# Substitutions in a nanobody directed at ribosomal protein eL33

The target was the archaeal large ribosomal subunit protein eL33.

Target sequence: MKGKVMNYRGGRRTQKTNQMIIAPEKSSSRDDASKLVGKKVEWTTPGGKKINGEVSRVHGGKGYIIARFEKGLPGQSLGTEVEIRD

Starting nanobody, numbered sequentially along the chain: EVQLVESGGGLVQPGGSLRLSCAASGFSLPSDMPGWFRQAPGQEREFVALIGSIGGVADYSDSARGRFTISRDNAKNTVYLQMNSLKPEDTGVYFCAAEDLELLGDDDDFDYWGQGTQVTVSS

Co-folded model of the target and the binder:
């Protein structure tokens, strides 16, 4: 399943660069998003390297999730896709 | 107190266009993921579009994708929704909403909502 990286979690004073707000392609409700909690997430750099993470929680009522990655993602990750898998 | 004020609604024929605006007043908008929702009579409020704070990354409902464009001007604390190729099923009250991303706790709902602006698409 694919997801779009929407934003870093937190505002400009509380931002956490290893936690990302993700919009999953097949998630439109809080119930849909809750089924993704605990799944693996993978972001691939332009150079082909992979940064792994996990869906840690639901974000909002629109079906977004928060994914926690092993390290912070660069700004170029915004608007790109991630893979959500078991 | 922060208020969100929508404008730009009205009556338009099918295939027409409208541009909605949402201006924050009273304070700088602290939120970094504002969006638009709509509600038709007898229906639940539904998601239309949302935009991120960094890079302007947008997300759209299936019904809006390809026809509507969300944008923001942070210097003016304003969010826009350009609606093209309007259909009768787009009729409803359009609400601006904003989430305060500085609040990291339980952020299940948008923190601020506007009063809504009526959009009617009818021949």
């Amino acid at each position: 399943m694919k997801g779009k990286v929407m934003n870093y979690r937190g505002g400009r004073r509380t931002q956490k660069t290893n936690q990302m707000i993700i919009a999953p392609e097949k998630s439109s409700s809080r119930d849909d998003a809750s089924k993704l909690v605990g799944k693996k997430v993978e972001w691939t750099t332009p150079g082909g390297k992979k940064i792994n993470g996990e869906v840690s929680r639901v974000h909002g009522g629109k079906g977004y999730i928060i994914a926690r990655f092993e390290k912070g993602l660069p700004g170029q990750s915004l608007g790109t896709e991630v893979e959500i898998r078991d | 107190e922060v208020q969100l004020v929508e404008s730009g609604g009205g009556l338009v024929q099918p295939g027409g266009s409208l541009r909605l605006s949402c201006a924050a007043s009273g304070f700088s908008l602290p939120s970094d993921m504002p969006g638009w929702f709509r509600q038709a009579p007898g229906q639940e409020r539904e998601f239309v579009a949302l935009i991120g704070s960094i890079g302007g990354v947008a997300d759209y409902s299936d019904s809006a994708r390809g026809r509507f464009t969300i944008s923001r001007d942070n210097a003016k604390n304003t969010v826009y929704l350009q609606m093209n190729s309007l259909k009768p099923e787009d009729t409803g009250v359009y609400f601006c909403a904003a989430e305060d991303l500085e609040l990291l706790g339980d952020d299940d709902d948008f923190d601020y909502w506007g009063q809504g602006t009526q959009v009617t698409v009818s021949s």

All structures and effects on binding described here were computed predictions, and none was measured.

## CDR2 and the CDR3 loop

Against the starting design, the first reference, aspartate in place of Leu50, alanine in place of Asp59 and threonine in place of Asp107 were predicted to give a poorer binder. The variant could not be placed reliably. Leu50 and Asp59 had both rested against target Tyr64, and Asp59 had paired with target Lys62, so disturbing this patch probably cost more than changing the peripheral Asp107.

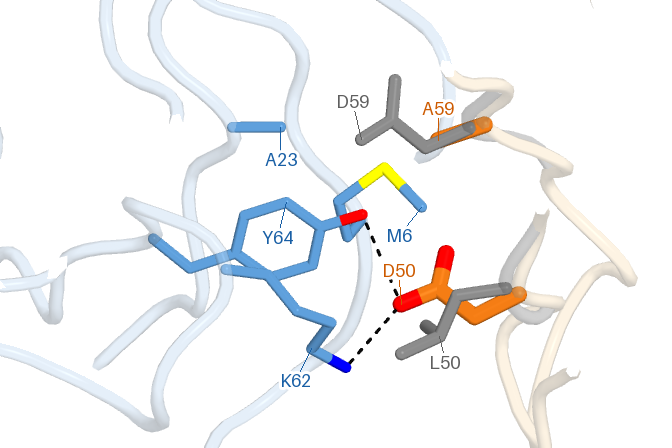
Alanine in place of Asp59 and aspartate in place of Leu50 near target Met6, Lys62 and Tyr64, with old side chains gray, new ones orange and target residues blue. Throughout, dashed lines are the polar contacts of just the one model drawn; some don't hold up in repeat predictions, and the text doesn't count them.

The second step tested threonine in place of Ala58 and aspartate in place of Leu104, and the computed verdict was neutral. Position 58 kept its backbone hydrogen bond to target Lys4. Asp104 exchanged packing along the target's Arg9–Lys16 loop for a salt bridge to Arg9, apparently an even trade. Neither substitution was retained.

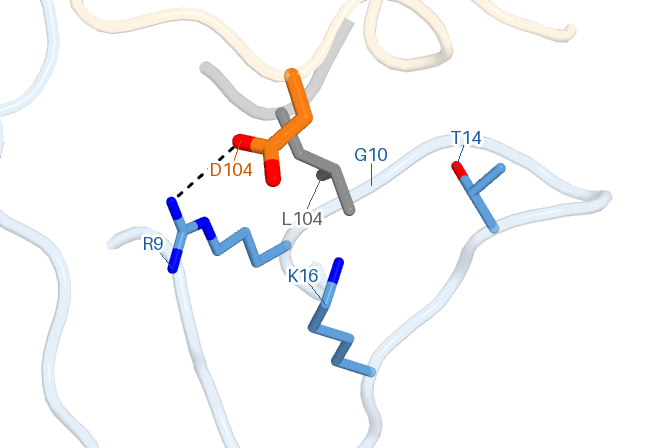
Aspartate in place of Leu104, beside target Arg9, Gly10, Thr14 and Lys16.

With alanine in place of Glu102 and threonine in place of Leu104, the nanobody was expected to bind less strongly. No dependable complex emerged. Glu102 had hydrogen-bonded to the backbone of target Arg12, Arg13 and Thr14, which a methyl side chain cannot do, although the change at 104 may also have contributed.

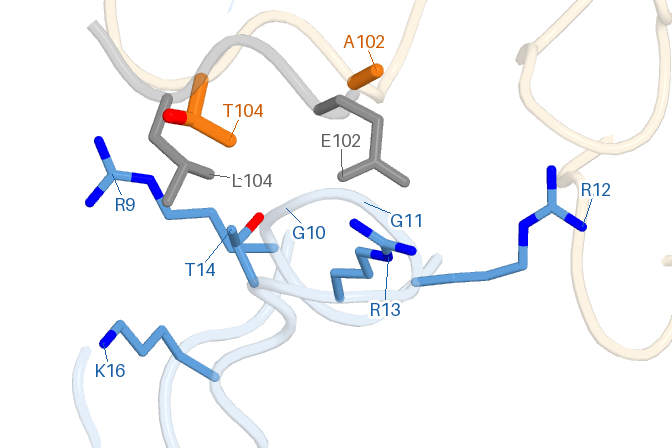
Alanine in place of Glu102 and threonine in place of Leu104, along the target's Arg9–Lys16 loop.

Serine in place of Met33 and tryptophan in place of Asp108 were predicted to make binding worse. The new arrangement was uncertain, but serine probably could not match methionine's reach to target Asn7, Ile21 and Tyr64, and tryptophan lacked the charge that had paired Asp108 with target Arg30.

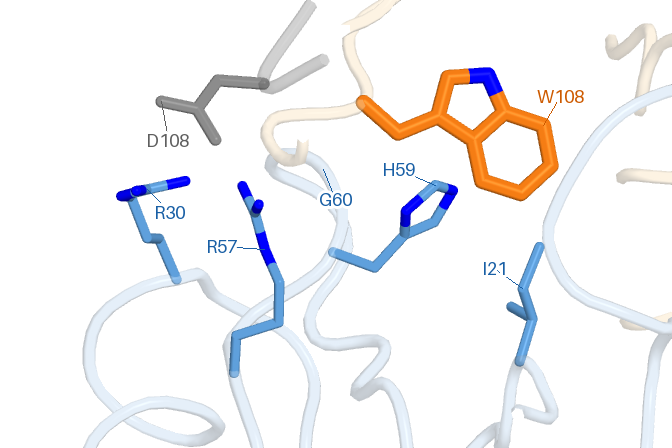
Tryptophan in place of Asp108, overlaid on the reference pose near target Arg30, Arg57 and His59.

When leucine was put in place of Ser53 and glutamine in place of Glu102, predicted affinity fell. No binding mode was well defined. Leucine lacked the hydroxyl that had bonded to target Asn7, and a neutral amide may have suited the target's Arg12–Thr14 backbone less than a carboxylate.

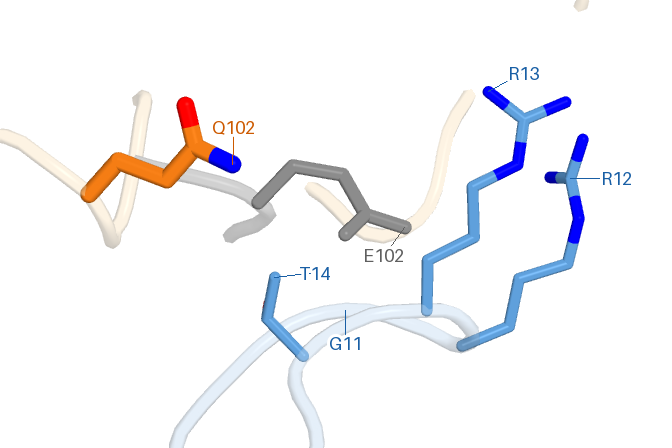
Glutamine in place of Glu102, overlaid on the reference pose beside target Gly11 to Thr14.

## Position 108 and the centre of the interface

Against the reference, histidine in place of Asp32 and glutamine in place of Asp108 were predicted to leave binding about unchanged. Position 32 had no steady contact in either form. Gln108 replaced the salt bridge to target Arg30 with a hydrogen bond and packing, and its backbone bonded to target Gly61, suggesting that charge was dispensable here. The starting design remained the reference.

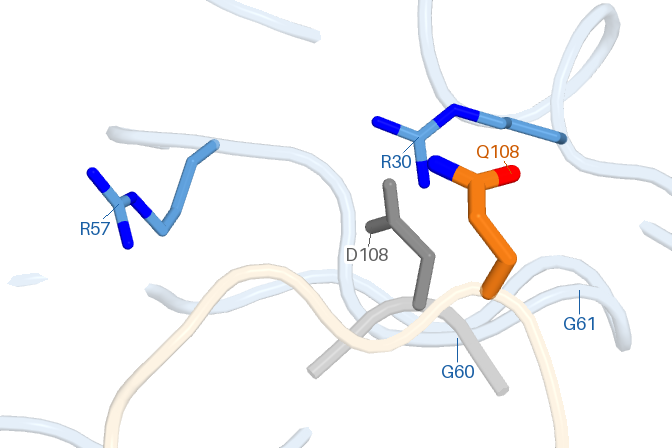
Glutamine in place of Asp108, with target Arg30, Arg57, Gly60 and Gly61.

Alanine in place of Gly52 and glycine in place of Asp108 were assessed next, and the computed verdict was a gain. Ala52 packed against target Asn7, which glycine had only grazed. Gly108 gave up the salt bridge, but its flexibility may have let neighbouring Asp107 form a new backbone bond with target Gly60. Despite losing hydrogen bonds to target Asn7 and Thr14, this variant became the reference.

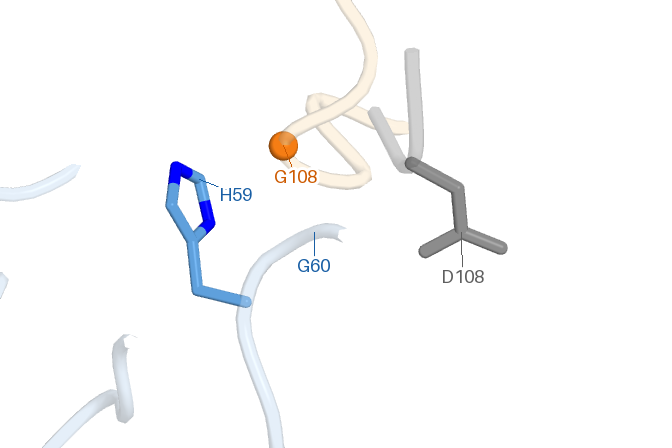
Glycine in place of Asp108 near target His59 and Gly60, with the previous binder overlaid on the new pose.

With isoleucine in place of both Met33 and Leu101, the nanobody was expected to bind far less strongly. Met33 had touched target Tyr64, while Leu101 had lain against target Ile21 and bonded backbone to backbone with Gly11. Branching close to the main chain may have fitted poorly at either site, though no trustworthy structure was available to show this.

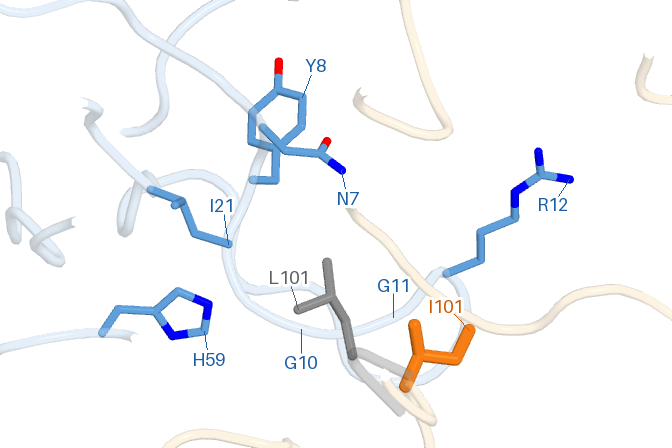
Isoleucine in place of Leu101, among target Asn7, Gly10, Gly11 and Ile21.

Lysine in place of Asp32, with tyrosine in place of both Leu50 and Asp59, was predicted to make binding far worse. The variant found no convincing placement. Two aromatic rings plausibly crowded target Tyr64, and the charge that had paired with target Lys62 was gone.

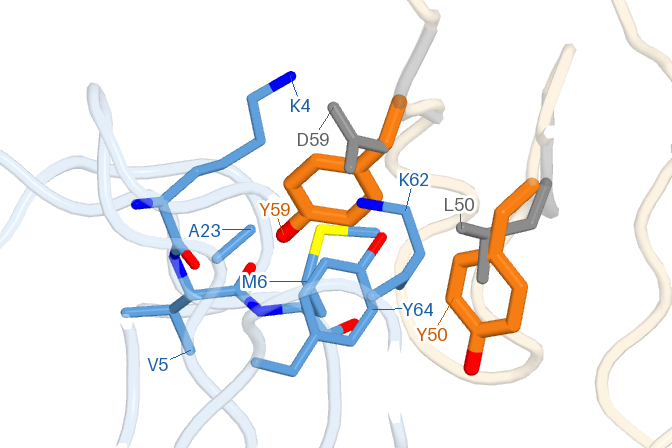
Tyrosine in place of Asp59 and Leu50, overlaid on the reference pose near target Met6, Lys62 and Tyr64.

When threonine was put in place of both Asp32 and Ala58, predicted affinity rose, and both were carried forward. Their own contacts were unchanged and did not explain the gain. Binder Ser53 and Ile54, however, made hydrogen bonds to target Asn7 again, suggesting an indirect effect on the seating of CDR2.

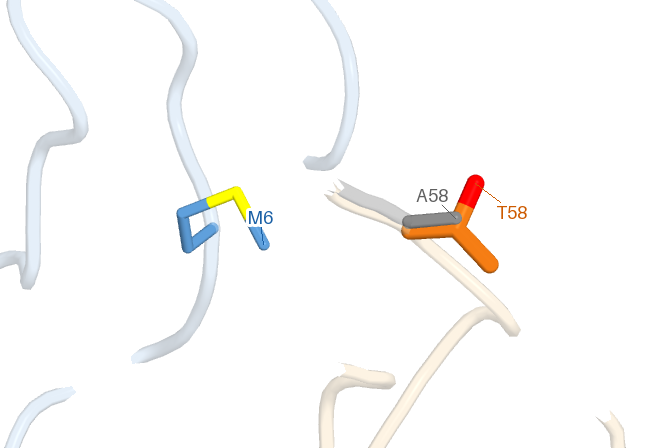
Threonine in place of Ala58, beside target Met6.

Against this reference, tryptophan in place of Thr58 and asparagine in place of Leu101 were predicted to give a far poorer binder. The new contacts could not be established. Asparagine may have sacrificed leucine's nonpolar packing on target Gly10, and a bulky indole may have disturbed the backbone bond from position 58 to target Lys4.

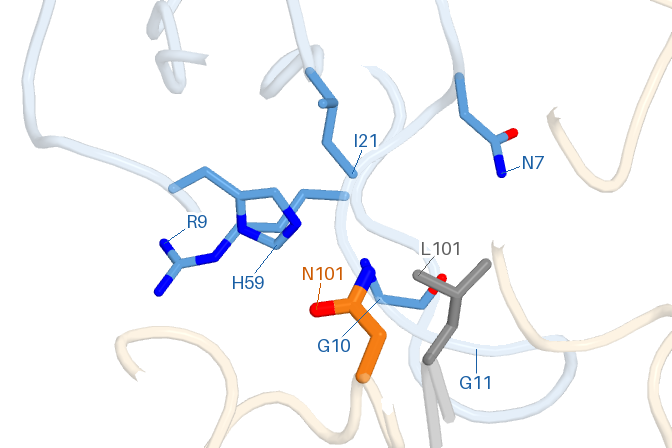
Asparagine in place of Leu101, near target Gly10, Gly11 and Ile21.

The following step paired leucine in place of Glu99 with asparagine in place of Leu101, and the computed verdict was a loss. Leu99 touched target His59 and Gly60 but lost the hydrogen bond to the histidine. Asn101 no longer packed on target Gly10, and its backbone bond moved there from Gly11. Binder Glu102 also lost its bond to target Arg12, consistent with a shifted CDR3.

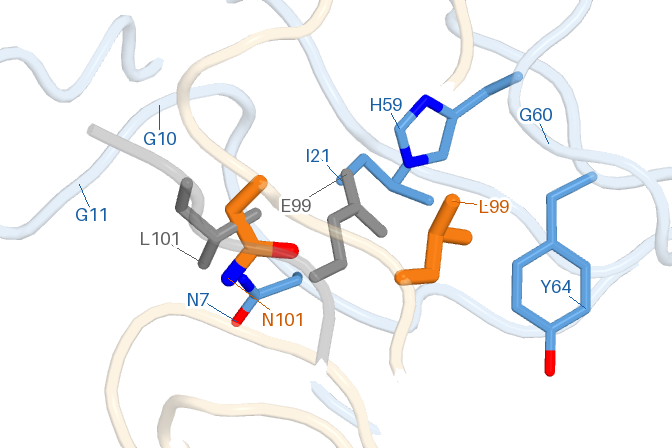
Asparagine in place of Leu101 and leucine in place of Glu99, with target Gly10, Gly11, His59 and Gly60.

## CDR1 and the surface around target Asn7

With aspartate in place of Ser31 and alanine in place of Thr32, the nanobody was expected to bind more strongly, and it became the reference. Whereas serine had made no lasting contact, Asp31 engaged target Arg12 through a salt bridge, packing and a hydrogen bond to its backbone. Binder Ser28 and Pro30 also reached this arginine. Ala32 stayed out of contact, making Asp31 the likelier contributor, although it was not tested alone.

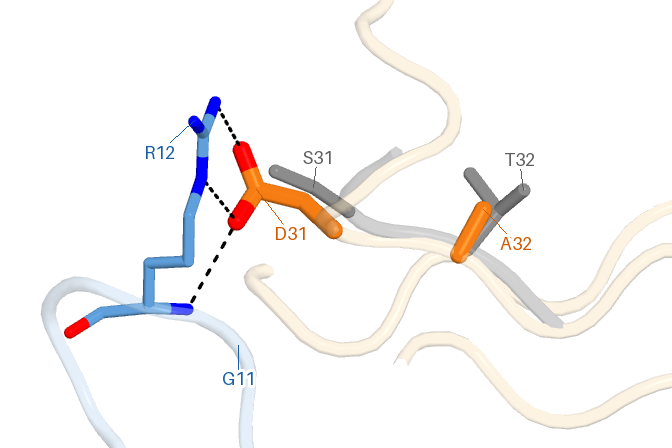
Aspartate in place of Ser31 and alanine in place of Thr32, near target Gly11 and Arg12.

Alanine in place of Pro30, isoleucine in place of Leu50 and valine in place of Ile54 were predicted to make binding better, and all were retained. They preserved packing on target Arg12, Tyr64 and Leu78, respectively. The smaller Val54 lost contact with target Tyr8 but regained a backbone bond to Asn7, perhaps reflecting a closer fit.

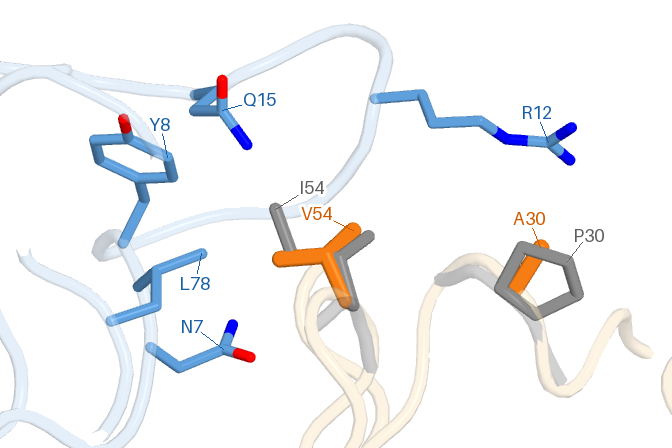
Valine in place of Ile54 and alanine in place of Pro30, with target Asn7, Tyr8, Arg12 and Leu78.

When leucine was put in place of Ile50 and valine in place of Ser53, predicted affinity fell sharply. Leu50 still met target Tyr64. Val53 kept the backbone bond to target Asn7 but offered its polar amide only packing where serine had offered a hydroxyl, a plausible penalty. CDR1 also lost packing on target Arg12 and Met6.

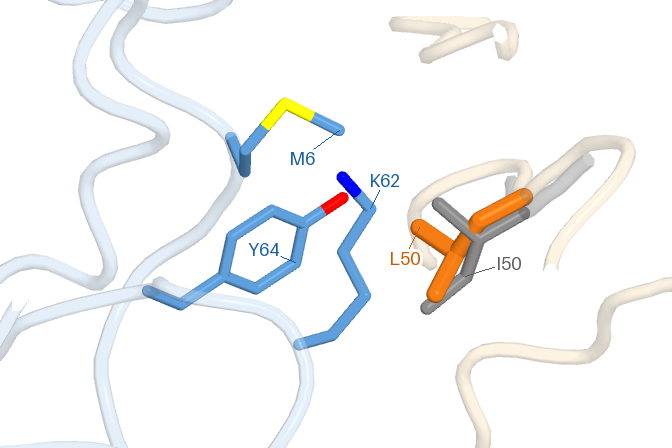
Leucine in place of Ile50, beside target Met6, Lys62 and Tyr64.

Against the same reference, leucine in place of Ile50 and arginine in place of Ser53 were predicted to give a poorer binder. Position 50 again kept its contact, while Arg53 abandoned target Asn7 for Gly10, Gly11 and Gln15. These contacts may explain why arginine fared less badly than valine.

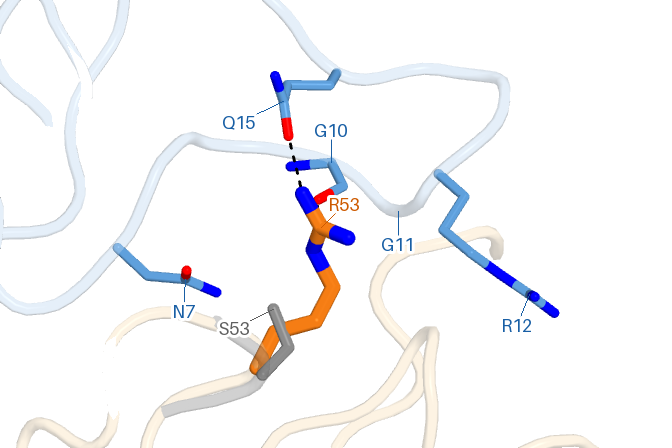
Arginine in place of Ser53, with target Asn7, Gly10, Gly11 and Gln15.

For glutamate in place of Ala30 and glutamine in place of Gly108, the computed verdict was a loss. Glu30 added a salt bridge to target Arg12, but Gln108 only brushed target Gly60, and binder Asp107 lost its backbone bond there. Glutamine had earlier seemed comparable to aspartate at 108, so glycine may have been preferable to both.

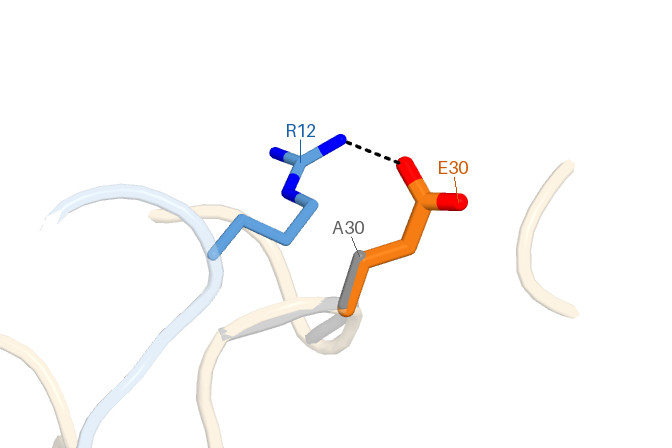
Glutamate in place of Ala30, beside target Arg12.

With glycine in place of Ala52 and isoleucine in place of Val54, the nanobody was expected to bind about as strongly, and the reference stood. Gly52 barely reached target Asn7, Ile54 kept valine's contacts, and binder Ser28 gained a hydrogen bond to target Arg12. Small changes in size appeared tolerable here, at least in combination.

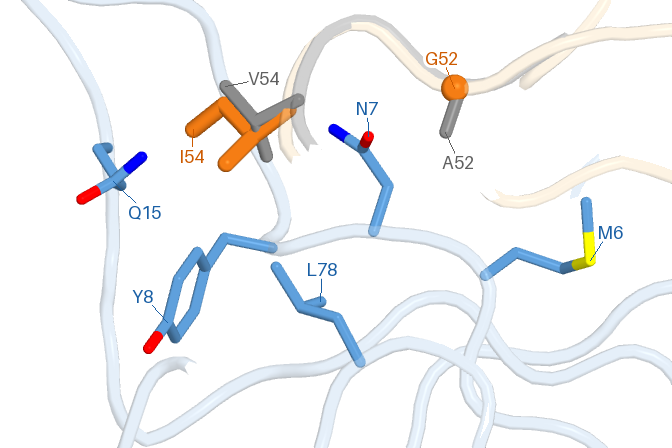
Isoleucine in place of Val54 and glycine in place of Ala52, near target Met6, Asn7 and Leu78.

## The interface as a whole

The best design came from the fourteenth step and was predicted to bind far better than the start, with a confidently modelled interface. It carried Ala30, Asp31, Ala32, Ile50, Ala52, Val54, Thr58 and Gly108.

Final sequence: EVQLVESGGGLVQPGGSLRLSCAASGFSLADAMPGWFRQAPGQEREFVAIIASVGGVTDYSDSARGRFTISRDNAKNTVYLQMNSLKPEDTGVYFCAAEDLELLGDDGDFDYWGQGTQVTVSS

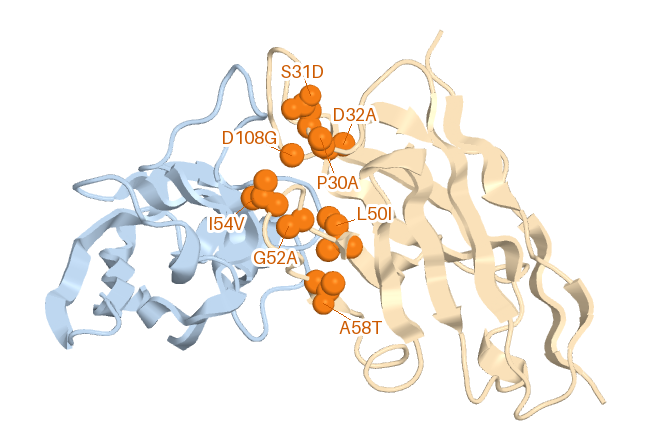
The final complex, with the target pale blue, the binder pale orange and side chains that differ from the start as orange spheres.

The predictions favored a binder that held the target's Arg9–Thr14 loop with acidic side chains: Asp31 at target Arg12, Glu102 along the backbone and Asp106 at target Arg9, with Leu101 packed alongside. Elsewhere in CDR3, they favored Glu99 at target His59 and a flexible glycine at 108, with Asp109 meeting target Arg30. In CDR2, they favored a small hydroxyl at 53 for target Asn7, Asp59 for target Tyr64, and modest aliphatic side chains at 50, 54 and 57 against target Tyr64, Leu78 and Met6.

Because substitutions always came in groups, individual preferences remained inferences. The predictions nevertheless disfavored variants that removed the carboxylate at binder position 59, 99 or 102, replaced Met33, Ser53 or Leu101, or brought large aromatic rings to positions 50, 58 and 59.